The starting design was a 79-residue helical minibinder that lay mainly with its third helix against the target, a DUF3108 domain-containing protein from Porphyromonas.

Target sequence: MRKFIYAIMGLFISLASSAQAFLPTDPIGTTLQYEVTKRDTVTNSYYVLKGLKKSPQGLWMEVEIKGSLKDKKGERVVLKILHKPNALAMDIGRLITDAIEMDKEAAEKLQASAKGELLSIPLQNTNDKLPLEKSKIYIKVSRIITVSINMGWKEKAIVGRETLDLPIGKYETFVMKGRVHVDFGIGILRKGIDINYTFWIAPGVGVVKYERKAMDSKETCRLVKKILPQS

Starting sequence: GKEELKRRQKEVKRILNAADTPRKIAKQMLRFKRLAREAKDEDIKTDYIQAYFYLGIVLLFHIEGDEQEDEAEELLKQV

Modelled complex:
């Protein structure tokens, strides 16, 4: 039961973590080091490119996220992110259902389904209206407990430009601000929260910085290093 | 009856809405767990079980969205 709860925690981690700066041409093993600041504490997060798979929709990137380069398997999140020329997209429902299926104990007890759209972040500065994607997830825990989860963009807009001077280099960026609404329900009980994102996006590079604000919490993440694999 | 069931559901909802910190949430989770175990009426038991799971997910959201993240994670382990 506690592992089921941790699988749902992916809702918050997954969207921020889809904010990454891998290129379609990056070799497998490429590692991005992000510096994460939360409550004046500074830590590192490492995104490792584990796989690439072409599809009609674009390029699926398999990305492992860990807290140190020496982290062992089983202590990290693995995401599947769709890279398109103009957007990064994530299937939030698939992330949840995959997490349940990977935990054999949870998979024997839980039935999960999802429908809706991939949630996306733009990769190009555009005057076009950005799509406000939504996803819906159902998790049946027992005959009397079905968790319904709605997650979607309520607002998403490019609001300006900014030159960033990061440890890895200087980037010309455009800035996207958005608000994601997440709500869940069990029977007559329902609760929602809003998560405010700001993304700094460098065309031809990807997301080089983000901020996430939810309730009292603020998290800032910035790209500090890109490590290519050794031949 | 049906009217008393609706009254109890409204009262449970009011209590859940008042539990707005990780500590309060964990306290009410333990209370609803005990009440669910002790309840003999199936409808009452169902309401308390649903309240327990609901609060577990609310506590999870505090881990991801609140400066009380460490406290919320520790409390979730206890329940």
């Amino acid at each position: 039961m506690r592992k089921f709860i941790y699988a749902i925690m992916g809702l918050f981690i997954s969207l921020a973590s889809s904010a990454q700066a891998f290129l379609p041409t990056d070799p497998i093993g490429t590692t991005l080091q992000y510096e994460v600041t939360k409550r004046d504490t500074v830590t590192n997060s490492y995104y490792v490119l584990k796989g690439l798979k072409k599809s009609p929709q674009g390029l699926w990137m398999e990305v492992e996220i860990k807290g140190s380069l020496k982290d062992k398997k089983g202590e990290r999140v693995v995401l599947k992110i769709l890279h398109k020329p103009n957007a990064l997209a994530m299937d939030i429902g698939r992330l949840i259902t995959d997490a349940i299926e990977m935990d054999k104990e949870a998979a024997e007890k839980l039935q999960a389904s999802a429908k809706g759209e991939l949630l996306s972040i733009p990769l190009q500065n555009t005057n076009d209206k950005l799509p406000l994607e939504k996803s819906k997830i159902y998790i049946k825990v027992s005959r009397i407990i079905t968790v319904s989860i709605n997650m979607g963009w309520k607002e998403k807009a490019i609001v300006g430009r900014e030159t960033l001077d990061l440890p890895i280099g200087k980037y010309e960026t455009f800035v996207m601000k958005g608000r994601v609404h997440v709500d869940f329900g069990i029977g007559i009980l329902r609760k929602g929260i809003d998560i405010n994102y700001t993304f700094w996006i460098a065309p031809g590079v990807g997301v080089v910085k983000y901020e996430r604000k939810a309730m009292d919490s603020k998290e800032t993440c910035r790209l500090v290093k890109k490590i290519l694999p050794q031949s | 009856g049906k009217e008393e069931l609706k009254r109890r559901q409204k009262e449970v909802k009011r209590i859940l809405n008042a539990a707005d910190t990780p500590r309060k949430i964990a306290k009410q989770m333990l209370r609803f767990k005990r009440l669910a175990r002790e309840a003999k009426d199936e409808d009452i038991k169902t309401d308390y079980i649903q309240a327990y799971f609901y609060l577990g997910i609310v506590l999870l959201f505090h881990i991801e969205g609140d400066e009380q993240e460490d406290e919320a994670e520790e409390l979730l382990k206890q329940v």

Along binder helix 3, Phe53, Tyr54, Ile57, Leu60 and Phe61 covered a largely hydrophobic surface formed by the target's N-terminal helix and several strands. Helix 1 touched target Ile188 and Leu189, while Glu69 and Asp70 in helix 4 formed salt bridges with target Lys38 and Arg39. All structures and changes in binding were computed, not measured. Each mutant was built on, and compared with, the best design so far, called the template.

Replacing Tyr54 with Glu, His62 with Leu and Glu67 with Leu made predicted binding far weaker. Tyr54 had rested against target Phe184 and Leu189 to Lys191, His62 against target Met215, and Glu67 against target Arg39. The mutant could not be placed reliably. Putting a charge on a mostly nonpolar patch was a plausible cause, though no replacement was isolated.

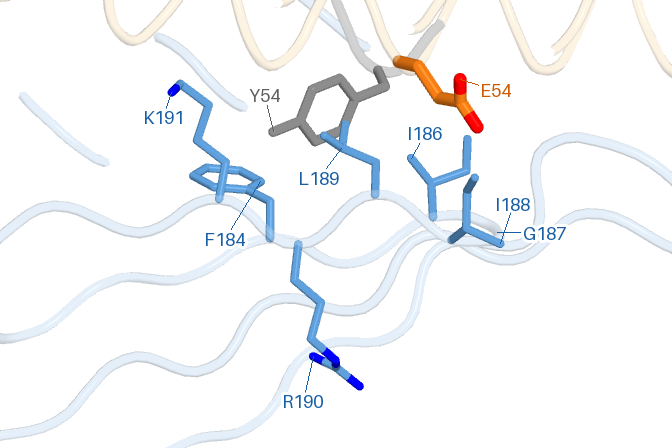
Tyr54 to Glu near target Phe184, Leu189 and Lys191, with the old side chain gray, the new one orange and target residues blue. Each close-up shows one of several predicted models, with close polar atoms joined by dashes; the text follows the consensus of the predictions, so the two can differ.

Had Gln50 to Phe been adopted, the target would have been held far more weakly, by prediction. This helix 3 glutamine had hydrogen-bonded to the backbone of target Ile144 and touched Ile145 and Ile186. No dependable binding arrangement emerged, perhaps because a phenyl ring needs more room and cannot make that bond.

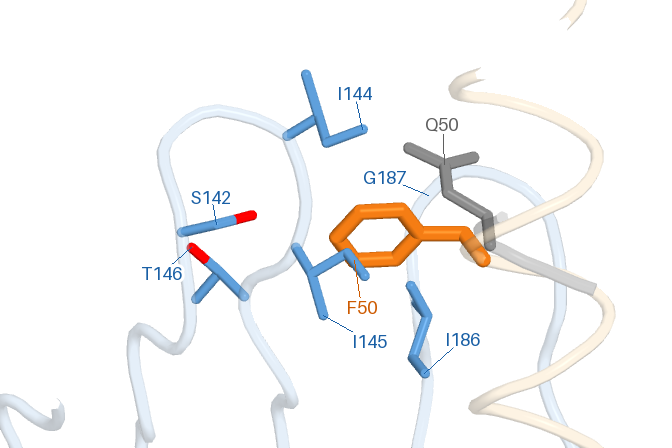
Gln50 to Phe, overlaid on the template's pose, near target Ile144, Ile145 and Ile186.

Phe53 to Val with Glu69 to Gly was predicted to be beneficial for binding, and this mutant became the template. Position 53 exchanged target Met1, Val141 and Ile145 for Phe4 and Ile186, and position 69 gave up its salt bridge. Binder Ile63 gained a backbone hydrogen bond to target Arg39, while Gln50 lost its bond. The contacts did not reveal which replacement helped.

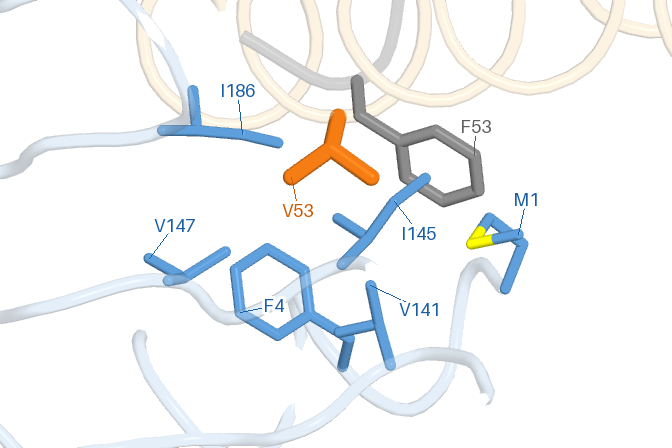
Phe53 to Val among target Met1, Phe4, Val141 and Ile186.

Phe61 to Ala, Ile63 to Glu and Glu67 to Asp together made modelled binding weaker. Ala61 lacked the ring's contacts with target Phe12, Phe184 and Lys191 to Ile193, Glu63 lost the backbone bond to target Arg39, and the binder shifted. A new salt bridge from Asp67 to that arginine apparently did not compensate.

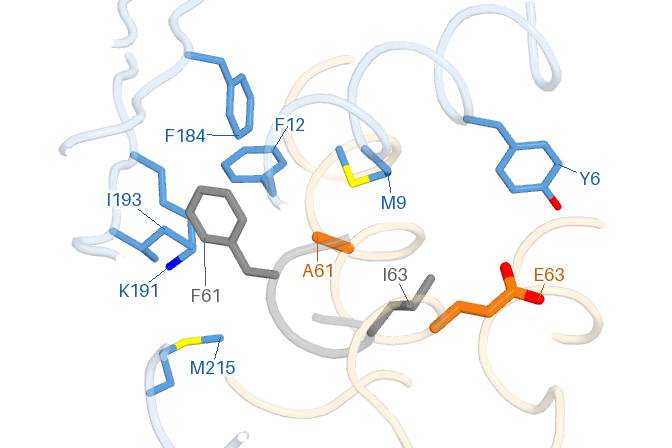
Phe61 to Ala and Ile63 to Glu near target Tyr6, Met9, Phe12 and Phe184.

With Ile57 to Asp and Ile63 to Asp, the target was expected to be held far more weakly. Asp57 still lay against target Phe184, but Asp63 found no lasting partner and the binder moved. Burying a carboxylate beside an aromatic ring was probably costly, although either replacement could have contributed.

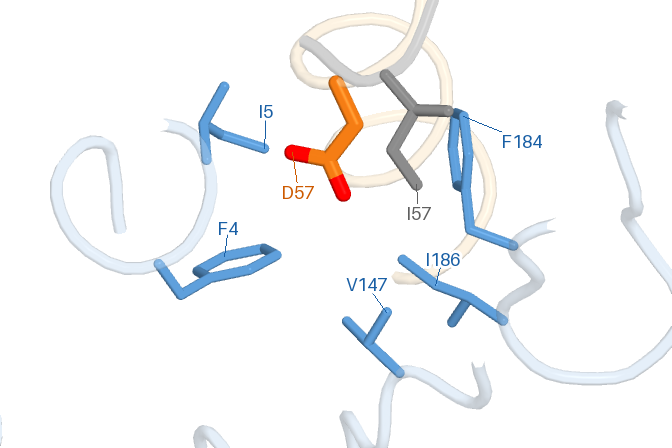
Ile57 to Asp beside target Phe4, Val147 and Phe184.

Ile63 to Val was predicted to be neutral relative to the template, which was kept. The hydrogen bond to target Arg39 persisted. Because it ran through the backbone, a slightly shorter side chain presumably served equally well.

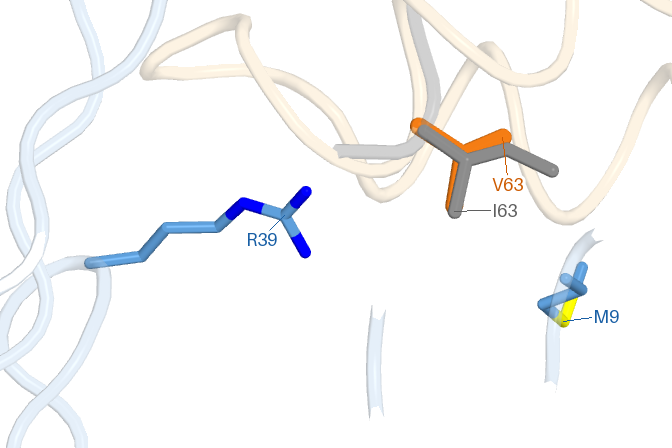
Ile63 to Val near target Met9 and Arg39.

Lys77 to Ile, in helix 4, made computed binding no different and was set aside. Both residues made a backbone hydrogen bond to target Arg2, suggesting that the lysine's charge mattered little.

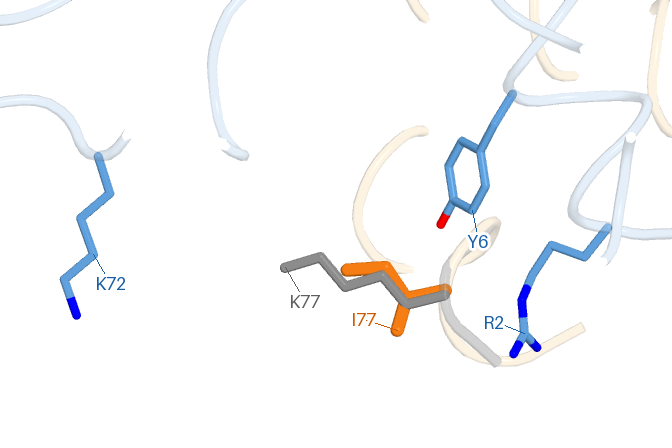
Lys77 to Ile near target Arg2, Tyr6 and Lys72.

With Gly65 to Phe, the target was predicted to be held more tightly. At the end of helix 3, glycine had offered only backbone hydrogen bonds to target Asp216 and Ser217. Phenylalanine kept these and set its ring among target Phe12, Ile193, Ile195, Arg212, Ala214 and Met215, apparently filling a vacant, largely hydrophobic pocket. This mutant became the template.

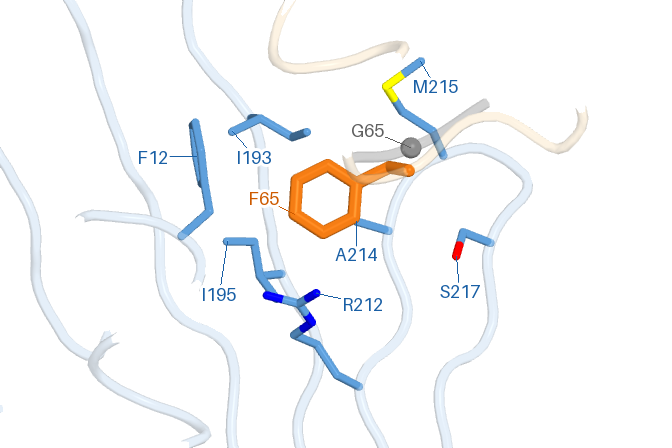
Gly65 to Phe among target Phe12, Ile193, Ile195, Arg212 and Met215.

Lys13 to Ile, Phe61 to Pro and Ile63 to Ala were jointly neutral for predicted binding and were not retained. Ile13, in helix 1, only grazed target Ile188 and Leu189, and Ala63 preserved the backbone bond. Pro61 touched target Phe12, Ile193 and Met215, so a smaller nonpolar residue seemed acceptable there.

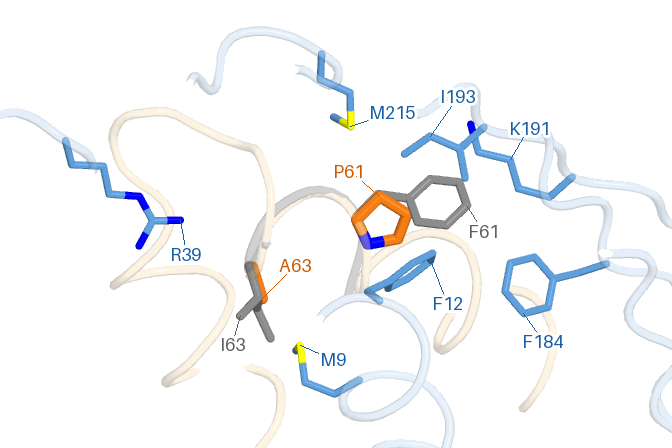
Phe61 to Pro and Ile63 to Ala near target Phe12, Arg39, Ile193 and Met215.

Phe61 to Asp with Gly69 to Tyr made predicted binding far weaker. Asp61 formed a salt bridge with target Lys191 but lost the ring's hydrophobic contacts, while Tyr69 leaned on target Arg39. The ion pair probably could not repay the cost of stripping water from a charge in this nonpolar site, though the tyrosine's share was unknown.

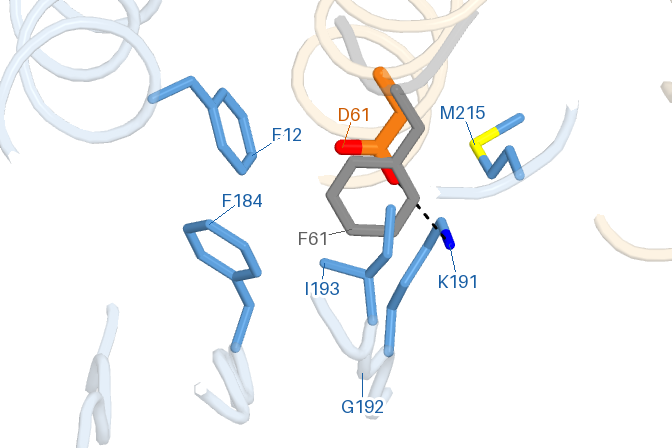
Phe61 to Asp beside target Phe12, Phe184 and Lys191.

With Asp66 to Ser, the target was expected to be held more tightly, and the replacement was carried forward. In the loop after helix 3, Asp66 had made a backbone bond to target Arg39 but sat close to target Asp216. Serine only brushed these residues, and binder Glu67 gained a backbone bond to that aspartate. Relief of charge repulsion was a reasonable reading, although Glu67 now brought its own charge nearby.

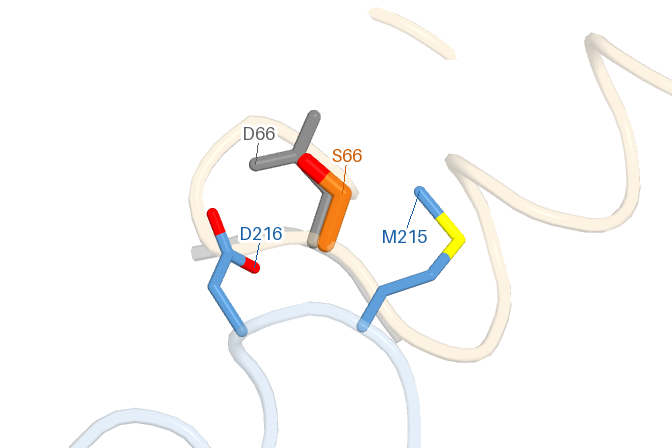
Asp66 to Ser beside target Met215 and Asp216.

Val53 to Phe, restoring the starting residue, was predicted to be neutral, so the template stood. The ring reached target Met1, Phe4 and Val141, where valine had touched Phe4 and Ile186. Either hydrophobic arrangement seemed adequate, hinting that the earlier gain had owed something to Gly69.

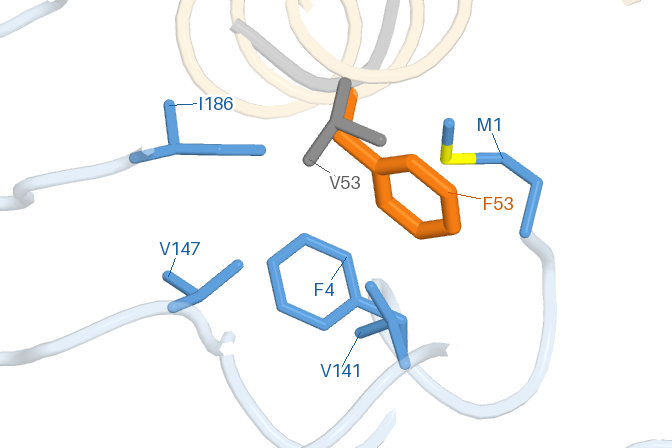
Val53 to Phe among target Met1, Phe4, Val141 and Ile186.

Ile57 to Val with Ser66 to Tyr made modelled binding weaker. Val57 kept target Phe184 and met Lys191 but no longer reached Phe4 or Ile186. Tyr66 made a backbone bond to target Arg39 and settled on target Met215, which binder His62 ceased to touch. Thinner packing at 57 or extra bulk in the loop could have been responsible.

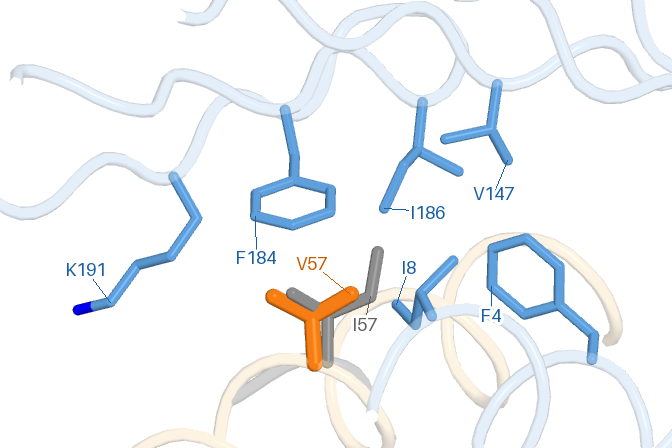
Ile57 to Val near target Phe4, Phe184, Ile186 and Lys191.

Had Tyr54 to His and Val58 to Tyr been adopted, the predicted hold on the target would have weakened. His54 stayed against target Ile186 and Leu189 but traded Lys191 for Arg190. Tyr58 met target Lys191 as valine had, while binder Phe61 lost touch with it. The smaller, more polar histidine may have covered the patch less well, or Tyr58 may have crowded its neighbors.

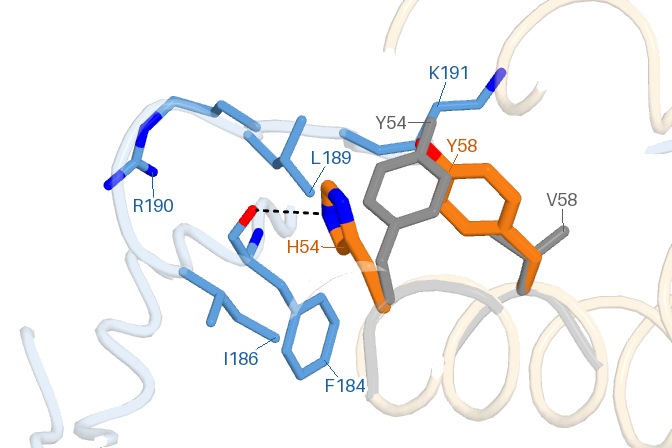
Tyr54 to His and Val58 to Tyr near target Ile186, Leu189, Arg190 and Lys191.

Ala51 to Ile with Val53 to Leu was neutral for computed binding and was not kept. Ile51, like alanine, scarcely reached target Leu189. Leu53 met target Met1, Phe4 and Val141, as phenylalanine had, again suggesting room for nonpolar side chains of several sizes.

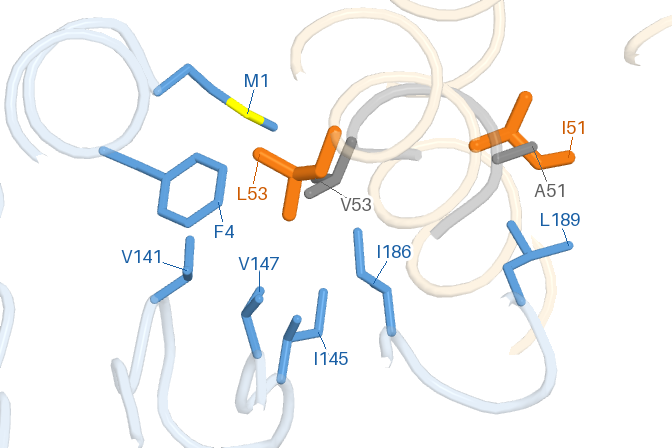
Val53 to Leu and Ala51 to Ile near target Met1, Phe4, Val141 and Leu189.

Ala51 to Ser with Tyr54 to Phe made predicted binding weaker. Ser51 remained peripheral, and Phe54 lay against target Phe184 and Leu189 to Lys191, though no longer Ile186. Binder Lys13 and Ile57 lost target Leu189 and Ile186, respectively, but other contacts formed, leaving no clear explanation. The missing hydroxyl or serine's lower helix propensity may have mattered.

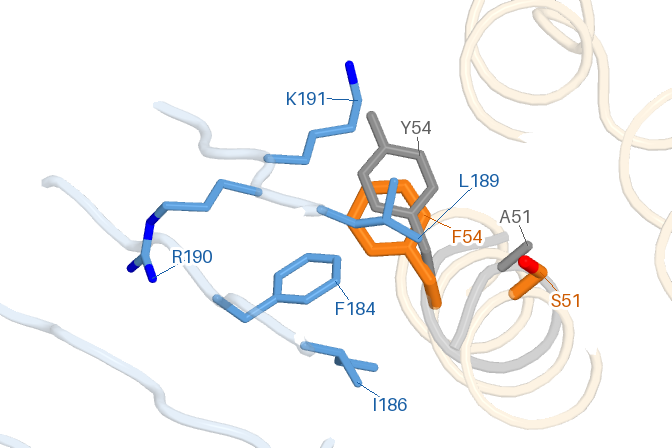
Tyr54 to Phe and Ala51 to Ser near target Phe184, Leu189, Arg190 and Lys191.

With Leu60 to Phe and Phe61 to Tyr, the target was expected to be held more weakly. On the target's helix, position 60 kept Ile8 and Met9 but exchanged Ile5 for Phe12. Tyr61 retained the old ring's contacts and added a hydrogen bond to the backbone of target Lys191. These contacts did not explain the decline, though crowding was possible.

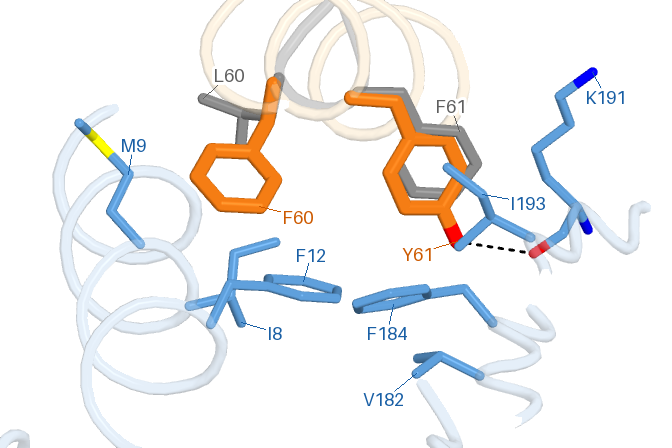
Phe61 to Tyr and Leu60 to Phe near target Ile8, Met9, Phe12 and Lys191.

Asp47 to Leu, Val53 to Phe and Phe61 to Ala were together predicted to be beneficial for binding, and all were kept. Position 47, in helix 3, had no consistent target contact before or after. Phe53 spanned target Met1, Phe4, Val141 and Ile145, while Ala61 retained only target Phe12. Binder Tyr54 gained target Phe184 and Arg190, and Ile57 gained target Ile8, both leaving target Ile186. The helix may have seated better overall, but no single replacement could be credited.

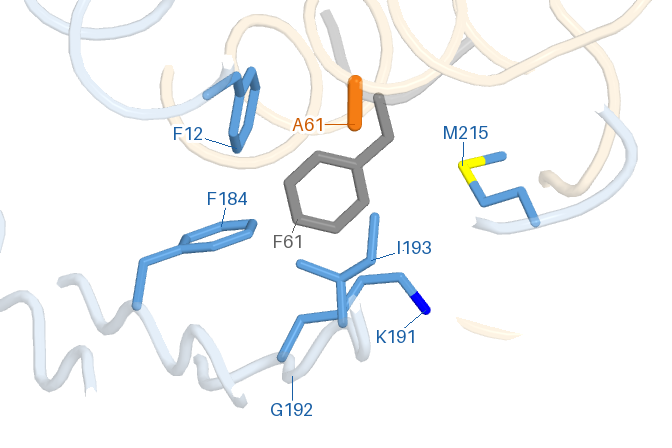
Phe61 to Ala near target Phe12, Phe184 and Ile193.

This last mutant was the best overall, with predicted binding far stronger than at the start. It carried Leu47, Ala61, Phe65, Ser66 and Gly69, and position 53 had returned to phenylalanine.

Final sequence: GKEELKRRQKEVKRILNAADTPRKIAKQMLRFKRLAREAKDEDIKTLYIQAYFYLGIVLLAHIEFSEQGDEAEELLKQV

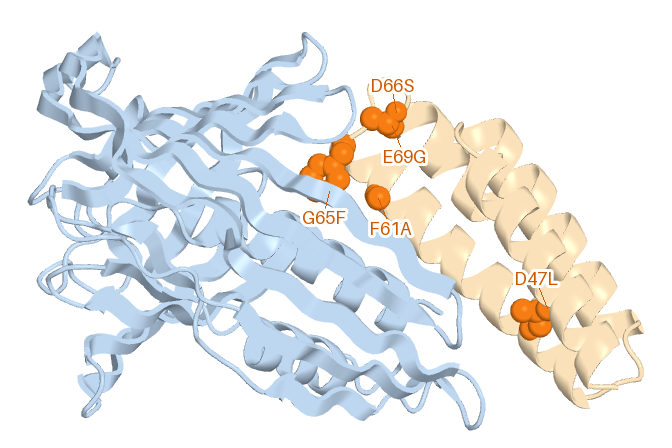
The final complex, with the target pale blue, the binder pale orange and side chains that differ from the start as orange spheres.

The predictions favored a binder with a continuous nonpolar face on helix 3: Val, Leu or Phe at 53, Ile at 57, Leu at 60 and, most clearly, Phe at 65 in the pocket beside target Phe12 and Ile195. They favored keeping Gln50 and Tyr54, the latter ultimately hydrogen-bonded to the backbone of target Arg190, although positions 54, 57 and 60 were only changed alongside others. Position 61 accepted small nonpolar residues in some combinations, and Ile, Val or Ala at 63 all supported a backbone bond. A small, uncharged residue suited position 66 near target Asp216. The predictions argued against Phe at 50, enlarging 60 and 61 together, and acidic side chains at 54, 57, 61 or 63, which appeared only in mutants expected to bind more weakly.